Biochemist: A histidine of the target, hydrogen-bonded to the backbone of a binder loop, marks this site on a globin domain-containing protein from Neoheterodontei. The binder is a 66-residue minibinder.

The target sequence is: MGCTSSLVVANKKEKLKHMCSQSHKANIVLTESDKHSIQKSWQLVSNNMPAVGAKIFLLIFALNPHVKKLFPFRDVPDDLCVRDKDFRGHASRFMQAVGAAVDNIDDLENAMAPLLFGLGQQHVHYQGFKPENFDIFVAAILEVLQHEMGRKLTDSMKETWRRVLEFMISKLKDGYENAMKTKVNPL

The starting binder, our first baseline, is: MKGLTKSEDILAYVDEYLENDPKYASKNAKVDDDVDWDEFDDVPDDDDKPDFGFGSKRFIRYLRRR

Structural biologist: Every structure and outcome here is computed, and none has been confirmed by experiment.

Biochemist: What happens with I10L and Y17H, in the binder's first helix?

Structural biologist: Computed binding goes down sharply. Binder I10 normally rests against target L59, A62 and L63, while binder Y17 hydrogen-bonds to the backbone of target D79. The mutant cannot be placed reliably, so its contacts offer no explanation.

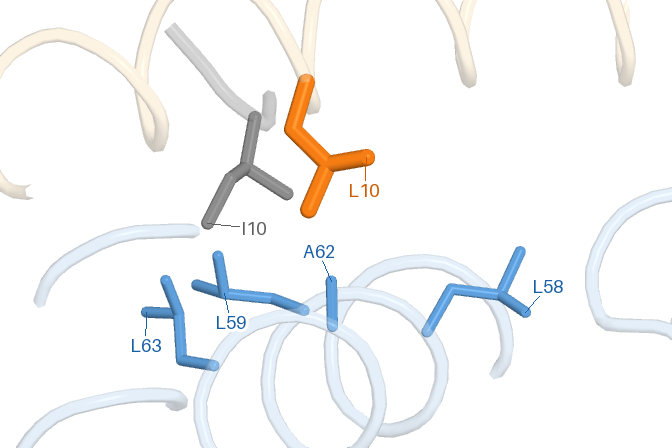
The I10L swap beside target L58, L59, A62 and L63, with the old side chain gray, the new one orange and target residues blue. These views use one predicted model apiece and draw its polar contacts as dashes; the text follows the consensus of the predictions, so the two can differ.

Biochemist: And the loop swaps S26L, D33E and R66L?

Structural biologist: The modelled interaction gets weaker. Binder E33 keeps the charge of D33 but loses its salt bridge to target R88. Binder L26 finds no lasting partner, while L66 leans on target L115. The lost bridge may matter, but no swap is isolated.

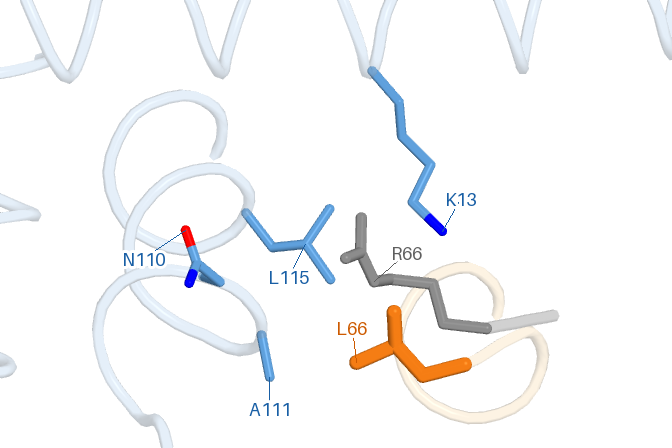
R66L with target K13, N110, A111 and L115.

Biochemist: What about R66Q alone?

Structural biologist: It is about level by the score. The binder's terminal arginine only grazes target A111 and L115. Glutamine settles against the latter without evident benefit, and the baseline stays.

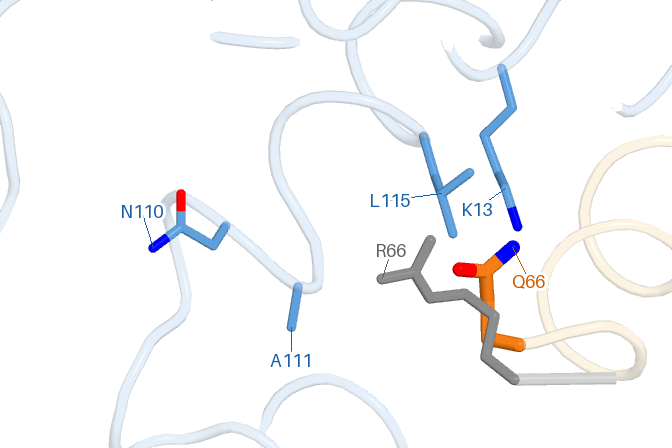
R66Q with target K13, N110, A111 and L115.

Biochemist: How does I10L fare with D33N?

Structural biologist: This mutant is inferior by the score, and again its placement is uncertain. Leucine changes the branching at a hydrophobic contact, and asparagine removes the charge that pairs with target R88. Either could contribute.

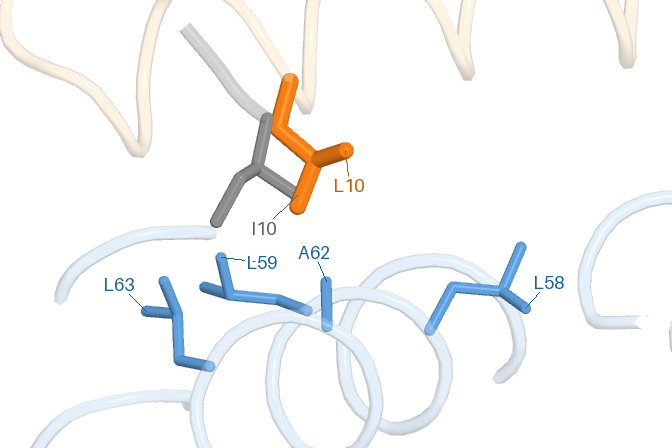
I10L among target L58, L59, A62 and L63.

Biochemist: What does F52P do, in the loop before the binder's third helix?

Structural biologist: Computed binding goes up, making this the baseline. Proline gives up the phenylalanine's contacts with target H123, F129 and F137, but keeps target L70, F71 and Y126 and the backbone hydrogen bond to target H90. Its ring restricts the backbone, which may hold the loop in a suitable shape.

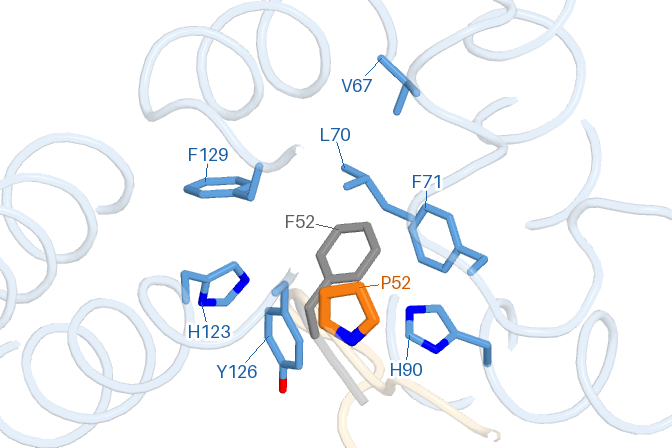
F52P with target L70, F71, H90, H123, Y126 and F129.

Biochemist: And P50D, P52F and G53F in that loop?

Structural biologist: The modelled interaction weakens. Binder F52 regains its old contacts, and F53 reaches target F94, F134, F137, I169 and L172. However, binder D50 loses the proline's contacts with target F71, P72 and Y126. The added aromatic packing apparently fails to make up for replacing both prolines and the glycine.

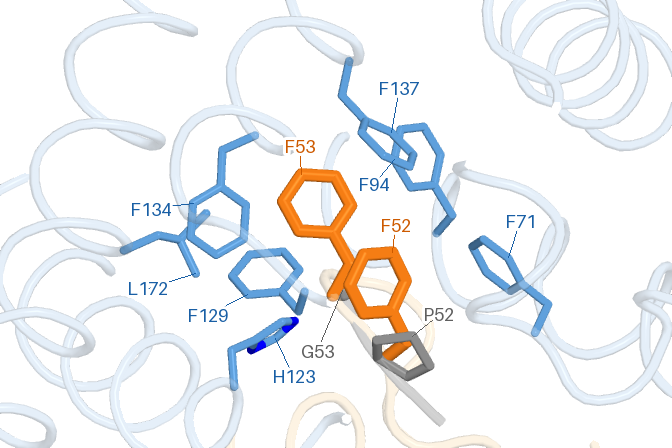
P52F and G53F amid target F71, F94, H123, F129, F134, F137 and L172.

Biochemist: What comes of S26A, G53L and Y62F?

Structural biologist: Computed binding falls. Binder L53 keeps the backbone hydrogen bond to target H123 and adds packing against target F134 and F137. Binder residue 62 trades target L115 for V9 and K12, and binder A26 only skims target N48, where serine packs. Glycine may suit position 53, though both replacements come with other swaps.

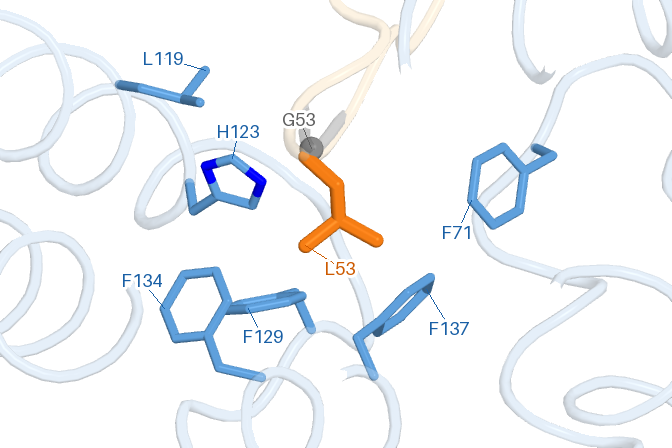
G53L near target H123, F134 and F137.

Biochemist: What about the loop swap D48F?

Structural biologist: It is inferior by the score. The aspartate merely brushes target P72, and the phenylalanine brushes target Y126, so the new ring probably gains little burial. Elsewhere, binder V31 loses contact with target P50 and R88.

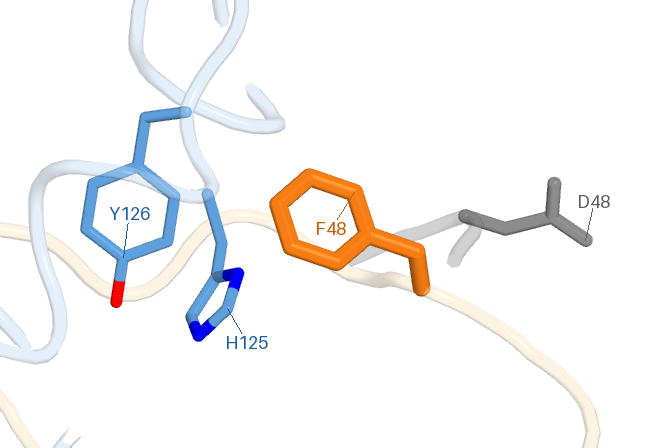
D48F near target H125 and Y126, with the old binder laid onto the new pose.

Biochemist: And D48E with F59S?

Structural biologist: The modelled interaction gets much weaker. Binder F59, in the third helix, covers target A97, L115, L116 and L119, whereas serine reaches only L119. Binder E48 has no stable contact. Uncovering that hydrophobic patch is the likelier cause, although the swaps are not separated.

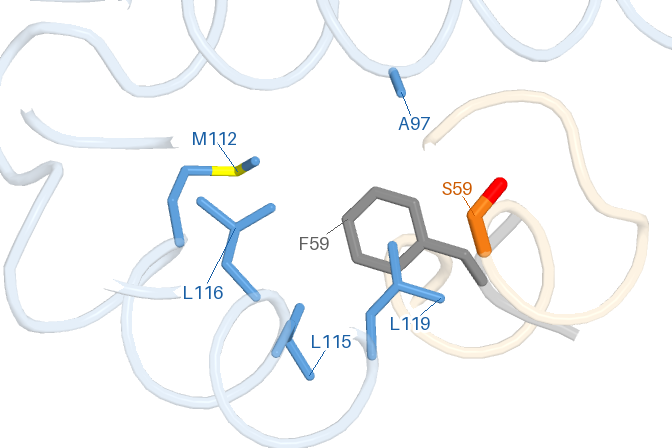
F59S facing target A97, M112, L115, L116 and L119.

Biochemist: What does L63H do, a turn along that helix?

Structural biologist: Computed binding drops steeply. Leucine fits against target A97, A100 and M112, while histidine retains only A100. This swap stands alone, and it suggests that a polar ring suits this nonpolar surface poorly.

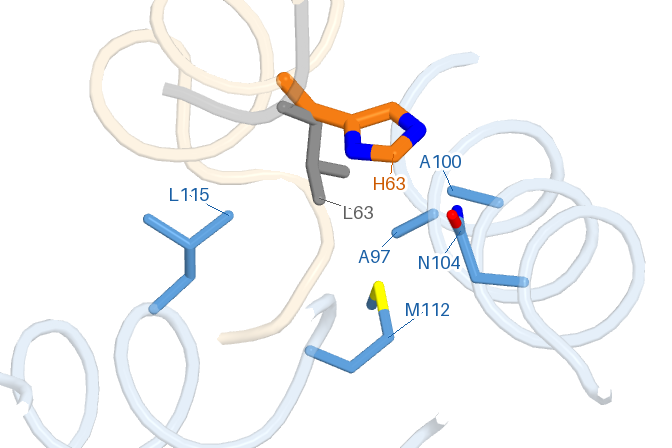
L63H facing target A97, A100 and M112.

Biochemist: How do Y13K, Y17K and P50Y fare?

Structural biologist: Computed binding is essentially unchanged, so the baseline stays. Binder K13 loses the tyrosine's hydrogen bond to target D79, but binder K17 preserves the contacts with target D79 and V82. Binder Y50 gives up target Y126 and gains a hydrogen bond to target R74. Gains and losses may cancel.

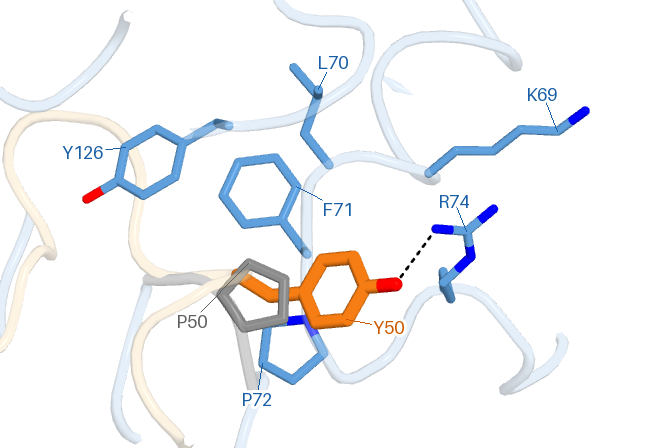
Binder P50Y with target F71, P72, R74 and Y126.

Biochemist: What about S7P, Y62Q and R66Q?

Structural biologist: The mutant is superior by the score, and all three swaps enter the baseline. Binder P7, early in the first helix, keeps serine's contacts with target L59 and E143. Binder Q62 stays against target L115, now joined by binder L63, and Q66 hydrogen-bonds to the backbone of target A111. R66Q alone is neutral in the starting binder, so the gain may need the other swaps or this newer background.

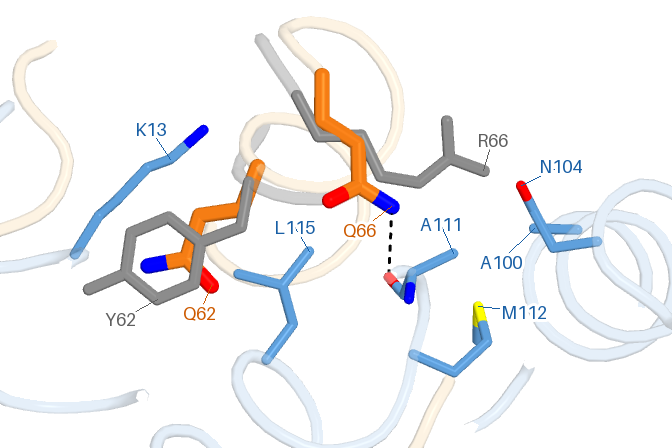
R66Q and Y62Q near target A111, M112 and L115.

Biochemist: And D34F in a loop, with F40V in the second helix?

Structural biologist: The modelled interaction gets much stronger, and both swaps carry forward. Binder D34 has no consistent partner, whereas F34 lies against target P50 and R88. Proline rings and arginine side chains both offer good surfaces for an aromatic ring. Binder residue 40 hardly meets the target in either form, so F34 is the more plausible contributor, without being isolated.

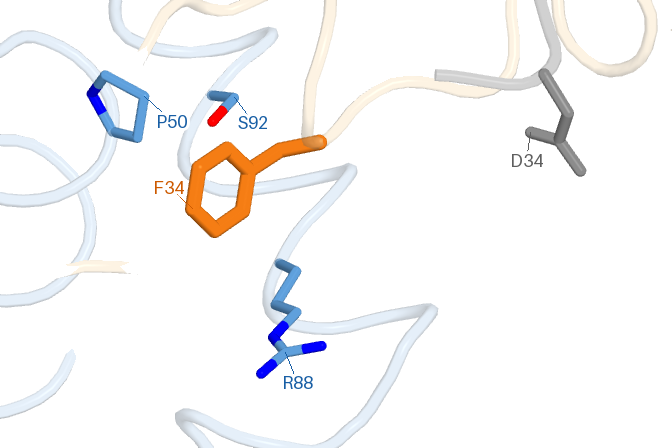
D34F with target P50, R88 and S92, with the old binder superimposed on the new pose.

Biochemist: What happens with Y17W and F34D?

Structural biologist: Computed binding goes down a long way. Restoring the binder's aspartate removes the packing against target P50 and R88. Binder W17 gains target L58 and D78, but loses target V82 and the hydrogen bond to the D79 backbone. This fits a role for binder F34, though the tryptophan may also cost something.

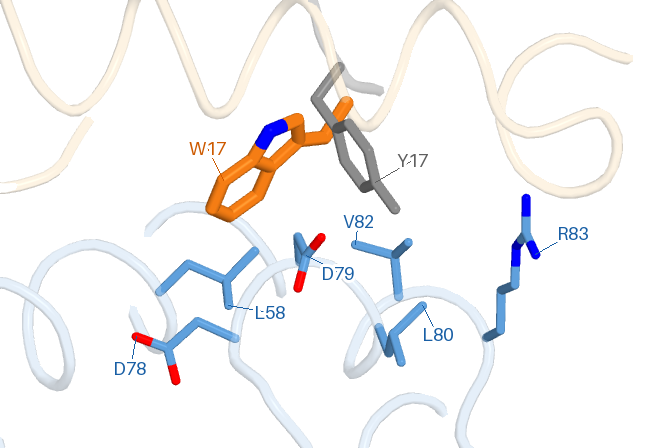
Y17W beside target L58, D78, D79 and V82.

Biochemist: What about the loop swap K30L?

Structural biologist: It is far inferior by the score. Its own contacts do not explain that: lysine scarcely reaches target P50, and leucine holds nothing steadily. However, binder F34 loses target P50, binder V31 loses target M49, and binder L18 loses target A54. The swap may act indirectly by rearranging the loop.

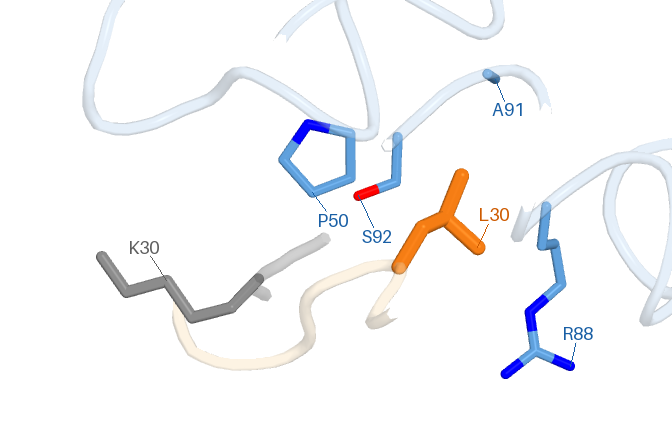
K30L near target P50, R88, A91 and S92, with the old binder overlaid on the new pose.

Biochemist: And I10V with K57D, in the first and third helices?

Structural biologist: The modelled interaction becomes far weaker. The shorter binder V10 keeps target L59 and A62 but misses target L63. Binder D57 forms a salt bridge with target R93, where lysine simply packs, so a new charge pair is no guarantee of improvement. Every mutant replacing binder I10 fares worse, suggesting its shape matters, but each carries a second swap.

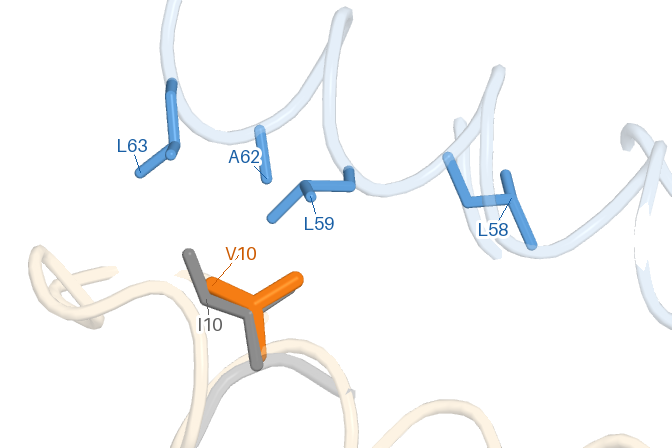
I10V against target L58, L59, A62 and L63.

Biochemist: How about L18Y, D21W and I60Q?

Structural biologist: Computed binding goes down. Binder Y18, in the first helix, loses the leucine's contact with target A54. In the following loop, W21 exchanges salt bridges to target R83 and R88 for packing against target V82. Binder Q60 hydrogen-bonds to the backbone of target R93 but leaves target A97. Any of these losses could be responsible.

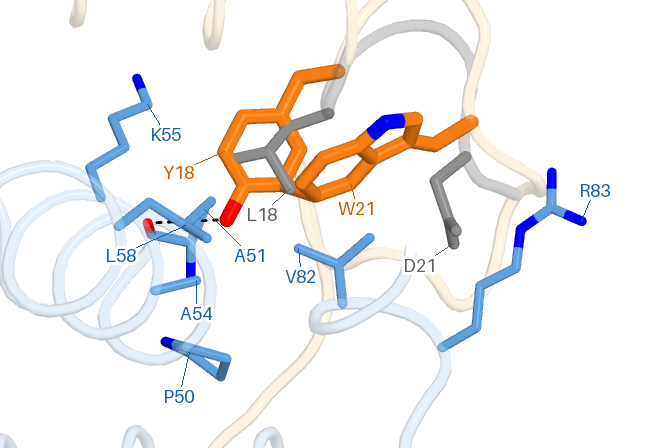
L18Y and D21W with target A51, A54, K55, V82 and R83.

Biochemist: Which design comes out best overall?

Structural biologist: The one carrying S7P, D34F, F40V, F52P, Y62Q and R66Q. It is far superior to the start by the score, and its interface is predicted with confidence.

Its sequence is: MKGLTKPEDILAYVDEYLENDPKYASKNAKVDDFVDWDEVDDVPDDDDKPDPGFGSKRFIRQLRRQ

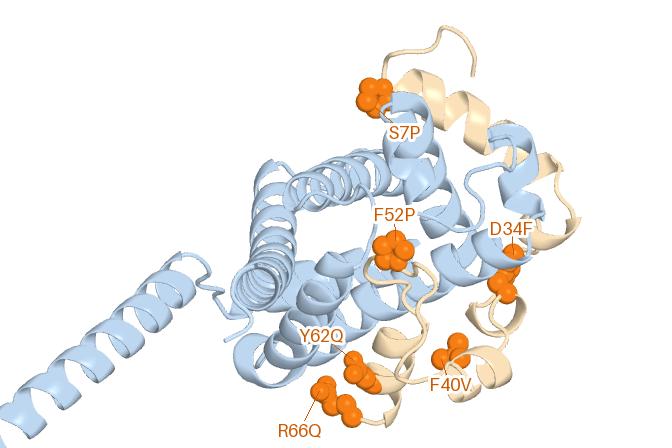
The whole final complex, with the target pale blue, the binder pale orange and side chains that differ from the start as orange spheres.

Biochemist: So what does this target want from a binder?

Structural biologist: The predictions favor hydrophobic faces on two helices. In the first, binder I10, L11, V14 and L18 cover the target surface around A54, L58, L59 and L63. In the third, binder F59 and L63 cover target A97, M112 and L115, with the clearest evidence for the leucine.

Between those helices, they favor proline at binder position 52 and probably glycine at 53, whose backbones bond to target H90 and H123. Binder F54, never varied, nestles against target F94, M168 and L172. An aromatic ring at binder position 34 appears to suit target P50 and R88, with binder K30 perhaps supporting that loop. The acidic binder residues D15 and D21 pair with target K55, R83 and R88.

The predictions argue against polar replacements for binder F59 or L63, reshaping binder I10, and hydrophobic swaps at binder positions 30 and 48, which hardly meet the target. Mutants with extra bulk at binder positions 52 and 53 also fare worse, even though those side chains reach more of the target.